The target was an OsmC-like protein from bacteria: MARRLKVPLEKVRARVVGRFWSEGSALAGTLQTGCDGFDLELEVESPAPPEEIARLVRLASAGCYVEQALAHATPVRTRVILNGDPLDR

The starting design was an 87-residue minibinder: QKRQDKTIEVEVEFTPIPGTDLWKQRIRVKITGDNQTRVVPVPYPGGTDPLVVEPDRWGEIEVTIRADDDDILDLPPRFLLNSQPLN

The site combined a target strand, running from E10 to E23, with a largely hydrophobic surface formed by F38, L40, L42 and the helical stretches between L56 and L70. The binder paired its first strand with that target strand and laid its helix against the hydrophobic surface. All the structures and effects we will discuss came from prediction, and real binding may differ.

## Positions 14 and 84

The first candidate changed F to L at position 14, in the binder's first strand, and Q to L at position 84, in a loop. F14 had rested against target V12 and shared a backbone hydrogen bond with it, while Q84 only grazed target F20.

Computed binding went up, making this the best design so far. L14 kept the hydrogen bond but lost the packing, and L84 settled against target F20. Covering that aromatic ring with a nonpolar side chain may have outweighed packing lost elsewhere, to target L9 and E67, but neither substitution was tested alone.

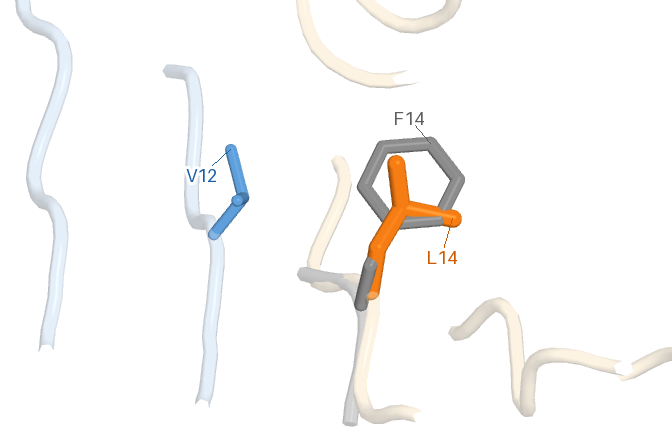
F to L at position 14 beside target V12, with the old side chain gray, the new one orange and the target blue. The close-ups each come from a single predicted structure, whose polar contacts are dashed; the text follows the consensus of the predictions, so the two can differ.

## Position 87

Next came N to S at position 87, the binder's last residue, which had brushed target T33. The ranking held level. Serine made no stable contact, suggesting that little depended on this chain end.

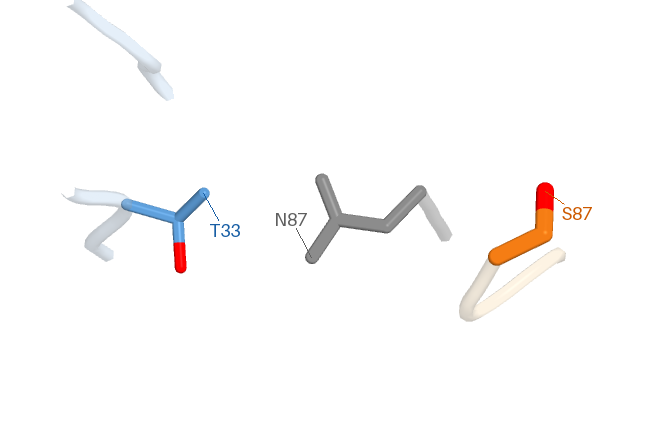
N to S at position 87, near target T33.

## Positions 4 and 6

This candidate paired Q to N at position 4 with K to I at position 6. These strand residues had formed backbone hydrogen bonds with target S22 and F20, respectively.

Computed binding hardly moved. Both bonds survived, as one might expect of contacts made through the main chain.

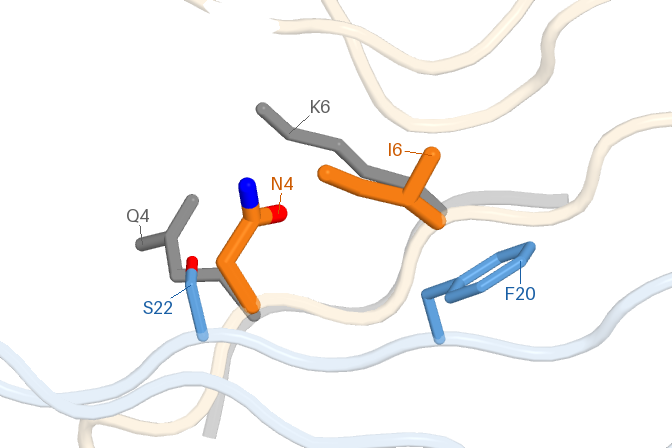
Q to N at position 4 and K to I at position 6, with target S22 and F20.

## Position 4

Q to E at position 4 placed a negative charge on the residue bonded to target S22. The candidate ranked about the same. The backbone bond remained, and the charge found no target partner.

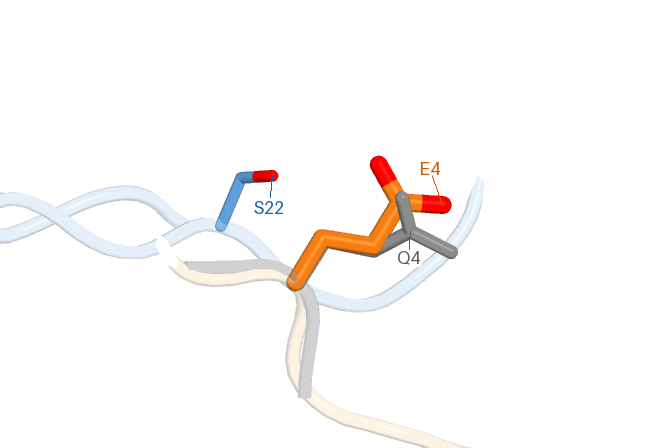
Q to E at position 4, beside target S22.

## Positions 21 and 70

Two loop acids were replaced, D to Q at position 21 and D to I at position 70. D21 had skimmed target R3, and D70 had hydrogen-bonded to the backbone of target M1.

Computed binding was essentially unchanged. Neither new residue held a target contact, so the old ones probably contributed little.

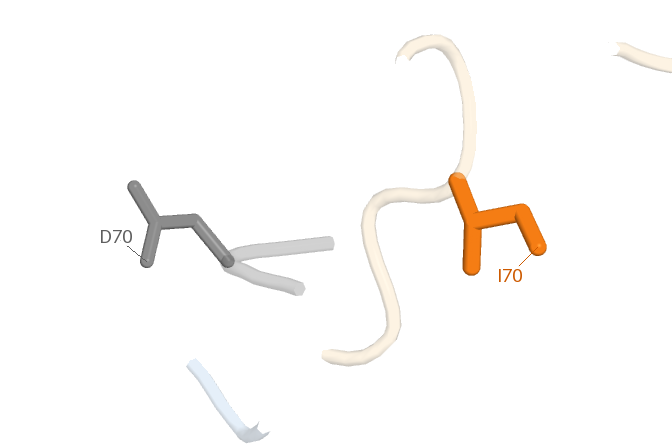
D to I at position 70, with the old binder overlaid on the new pose and no target residue close enough to draw.

## Positions 3 and 72

Here the loop substitutions were R to Y at position 3 and I to M at position 72. Binder R3 had lain against target W21 and formed a salt bridge with target D36. I72 had lightly contacted target L9 and V12.

Computed binding dropped sharply, and the pose shifted. Y3 took over the backbone bond to target S22 from binder Q4, while M72 had no steady partner. Tyrosine cannot replace arginine's charge, so this end of the strand may have lost an anchor, although M72 could share the blame.

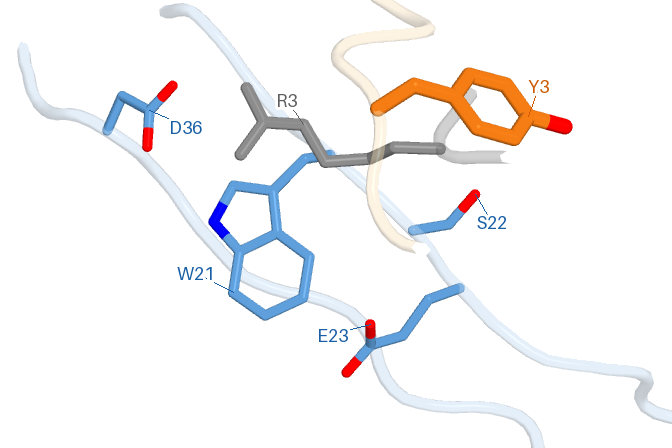
R to Y at position 3, with target W21, S22, E23 and D36.

## Position 87 again

N to T at position 87 revisited the residue loosely touching target T33. It made no real difference to the ranking. Threonine only brushed target L31 and T33, again consistent with a peripheral position.

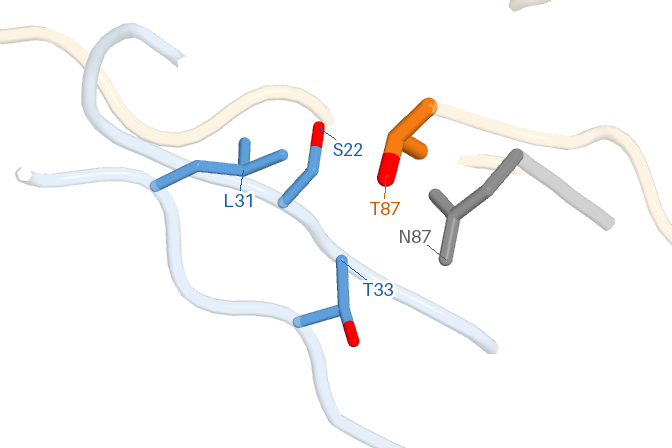
N to T at position 87, with target S22, L31 and T33.

## Position 74

In the binder's helix, D to T at position 74 replaced an acid in faint contact with target A60 and C64. This candidate ranked alongside the best design so far. Threonine fitted more closely against C64, but apparently added too little to matter.

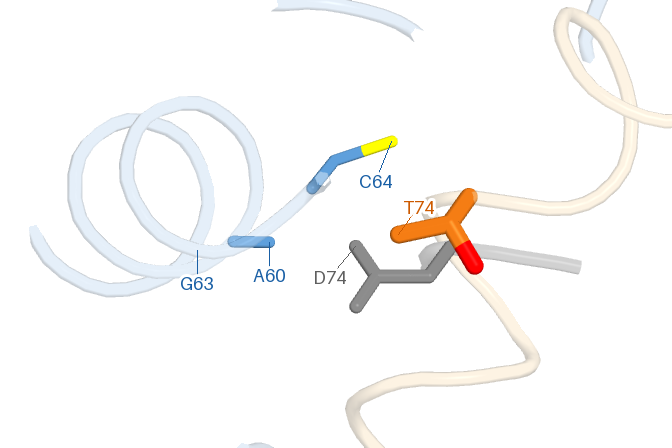
D to T at position 74, with target A60, G63 and C64.

## Position 70

D to N at position 70 neutralized the loop residue that had bonded to the backbone of target M1. Computed binding stayed where it was. N70 leaned on target L5 instead, perhaps trading one minor contact for another.

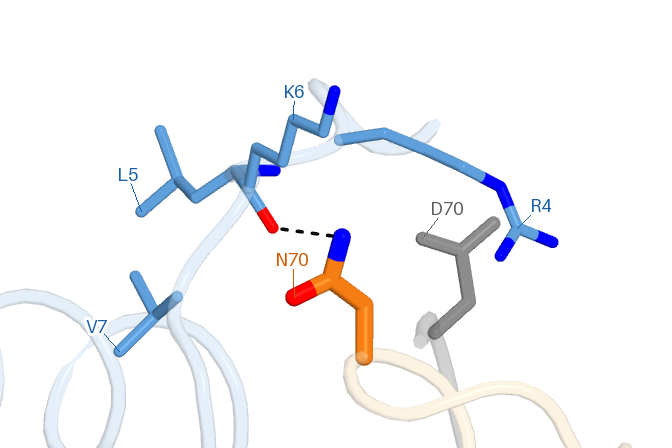
D to N at position 70, with the old binder overlaid on the new pose near target R4, L5, K6 and V7.

## Position 77

P to L at position 77 altered a helix residue that had only grazed target C64 and V66.

The candidate ranked higher and became the best design so far. L77 packed against target V66 and E67, and binder L73 gained contacts with target L40 and S61. Leucine reaches farther than proline and restores a backbone hydrogen-bond donor, so it may have both filled space and seated the helix better.

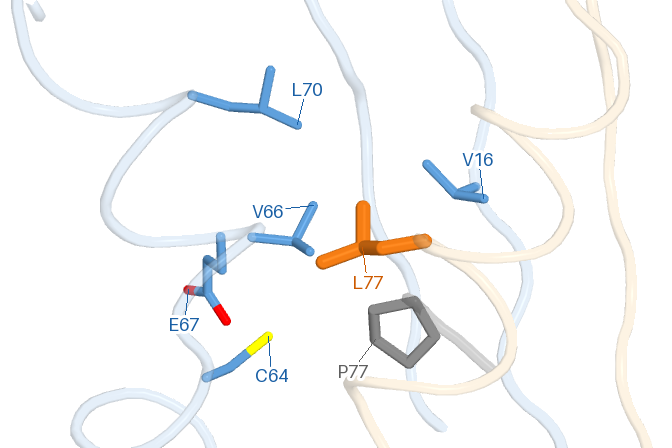
P to L at position 77, with target V16, C64, V66, E67 and L70.

## Position 73

One helical turn away came L to I at position 73, where leucine now rested against target L40, A60 and S61.

Computed binding rose, and the substitution joined the best design so far. I73 kept those partners and added target L42 and E67. Elsewhere, binder P16 met target L9, and binder L80 met target V17. Since leucine and isoleucine are the same size, the gain probably came from shape, with the earlier branch fitting this pocket better.

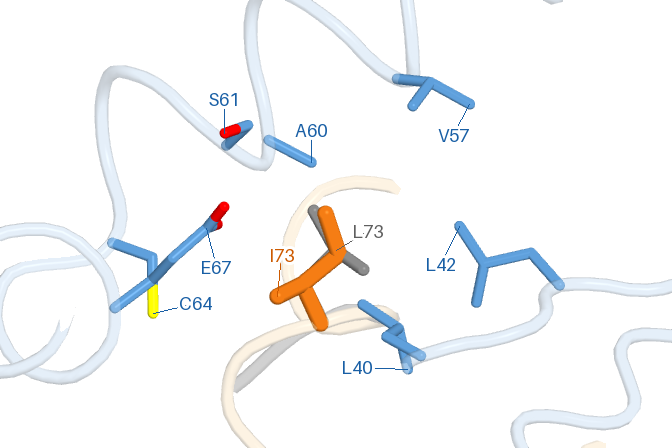
L to I at position 73, among target L40, L42, A60, S61 and E67.

## Positions 13 and 70

This candidate combined E to D at position 13 with D to N at position 70. Strand residue E13 had formed salt bridges with target K11 and R13. D70 by now paired with target R4 and lay against target A60.

The ranking was much as before. The shorter D13 kept the bridge to R13 but not K11, and N70 retained only a slight touch on A60. The lost charge pairs may have been worth little, as is common where water competes for them.

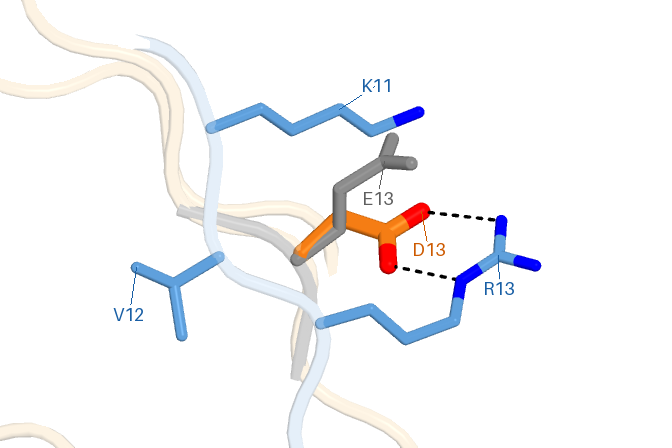
E to D at position 13, with target K11, V12 and R13.

## Position 4 again

Q to W at position 4 put a large ring on the residue bonded to target S22. Computed binding neither rose nor fell appreciably. The backbone bond persisted, and binder D68 gained a salt bridge with target R3. Like asparagine and glutamate, tryptophan added no contact of its own, suggesting that this side chain faced away from the target.

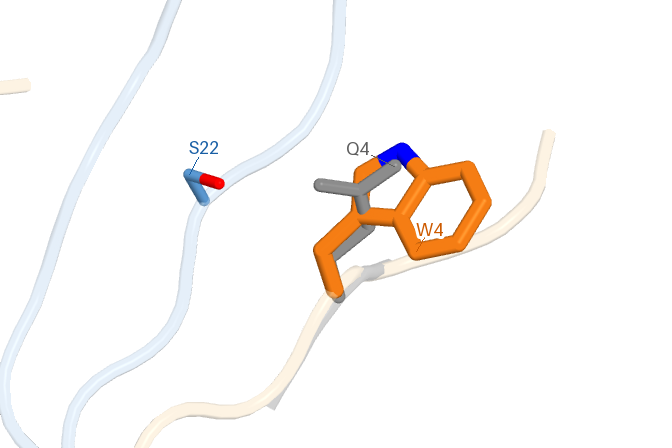
Q to W at position 4, beside target S22.

## Position 14

L to I at position 14 changed the branching of a strand residue whose backbone bonded to target V12.

The candidate ranked lower and was set aside. I14 kept the bond and added packing against V12, while binder P16 lost target L9. Branching near the backbone may have nudged the strand, but other contacts were also gained, and the contacts alone did not explain the drop.

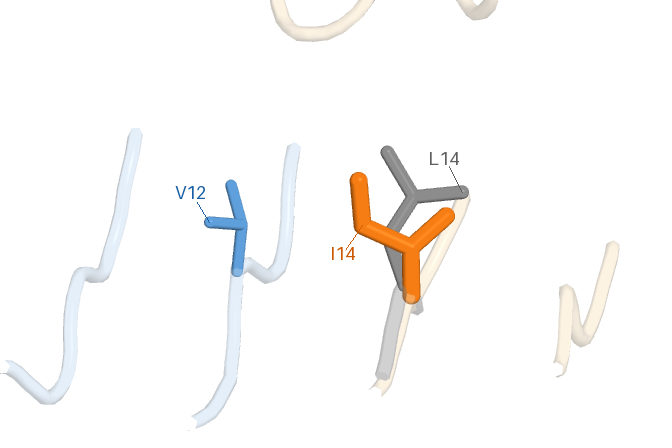
L to I at position 14, beside target V12.

## Position 5

D to Y at position 5 replaced a strand residue that had lightly touched target F20 and W21. Computed binding remained about level. Y5 lay against W21 and hydrogen-bonded to target D36, while binder R3 switched its salt bridge from D36 to target E23. Gains and losses may have cancelled.

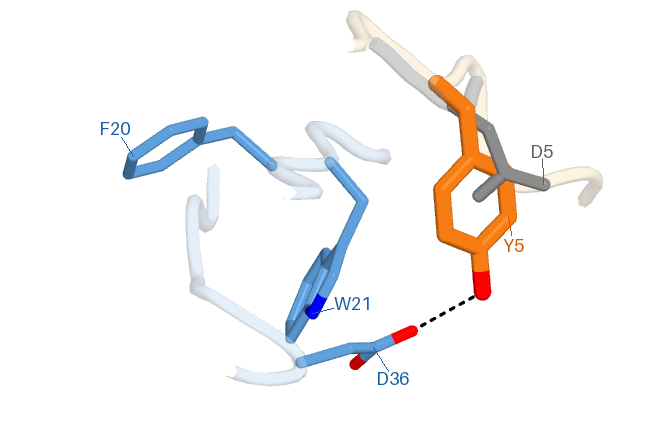
D to Y at position 5, with target F20, W21 and D36.

## Position 11

E to Q at position 11 removed a strand charge. E11 had lain along target R13 and R15, forming a salt bridge with the latter.

The ranking showed no clear change. Q11 still touched R15, and nearby binder E9 picked up the salt bridge, which probably compensated.

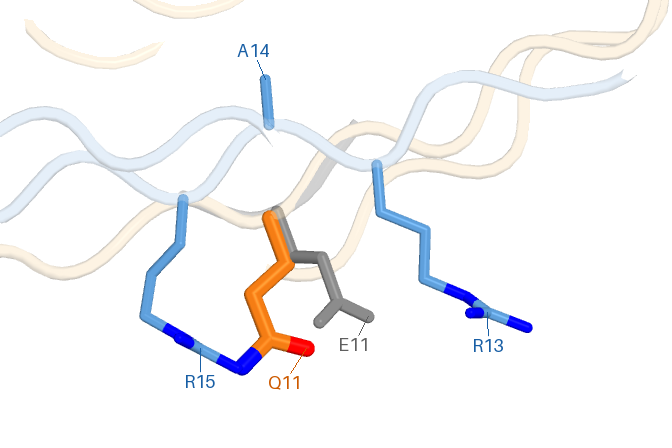
E to Q at position 11, with target R13, A14 and R15.

## The resulting design

The best design overall carried F to L at position 14, L to I at position 73, P to L at position 77 and Q to L at position 84. It ranked far higher than the start, with a confidently predicted interface.

Its sequence was: QKRQDKTIEVEVELTPIPGTDLWKQRIRVKITGDNQTRVVPVPYPGGTDPLVVEPDRWGEIEVTIRADDDDIIDLPLRFLLNSLPLN

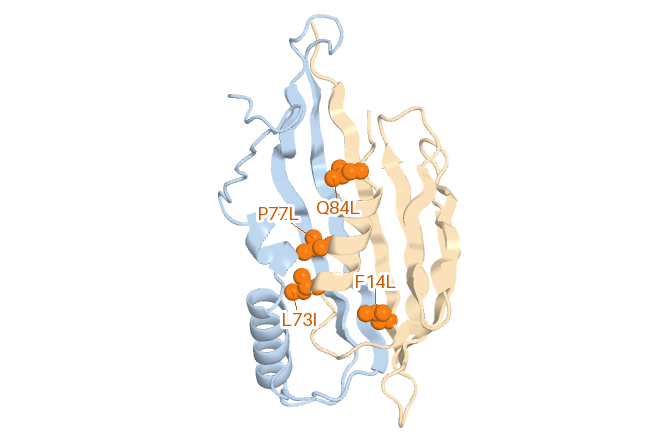
The final complex, with the target pale blue, the binder pale orange and the side chains that differ from the start as orange spheres.

So what did this target want? The predictions favored a binder strand paired with target V12 through S22, using backbone bonds at positions 4, 6, 8, 10, 12 and 14. Position 4 accepted varied side chains, whereas position 14 preferred leucine to isoleucine. Acids at positions 9, 11 and 13 faced target K11, R13 and R15, though individual salt bridges appeared dispensable.

The clearest predicted gains came from well-fitted nonpolar side chains in the helix: isoleucine at position 73 against target L40 and L42, and leucine at position 77 against target V66 and E67. Binder L80, L81 and L84 extended that surface, with L84 covering target F20, though its benefit was seen only together with L14.

The predictions argued against isoleucine at position 14, and strongly against combining tyrosine at position 3 with methionine at position 72. The cautious choice was to keep binder I72, and binder R3 beside target W21 and D36.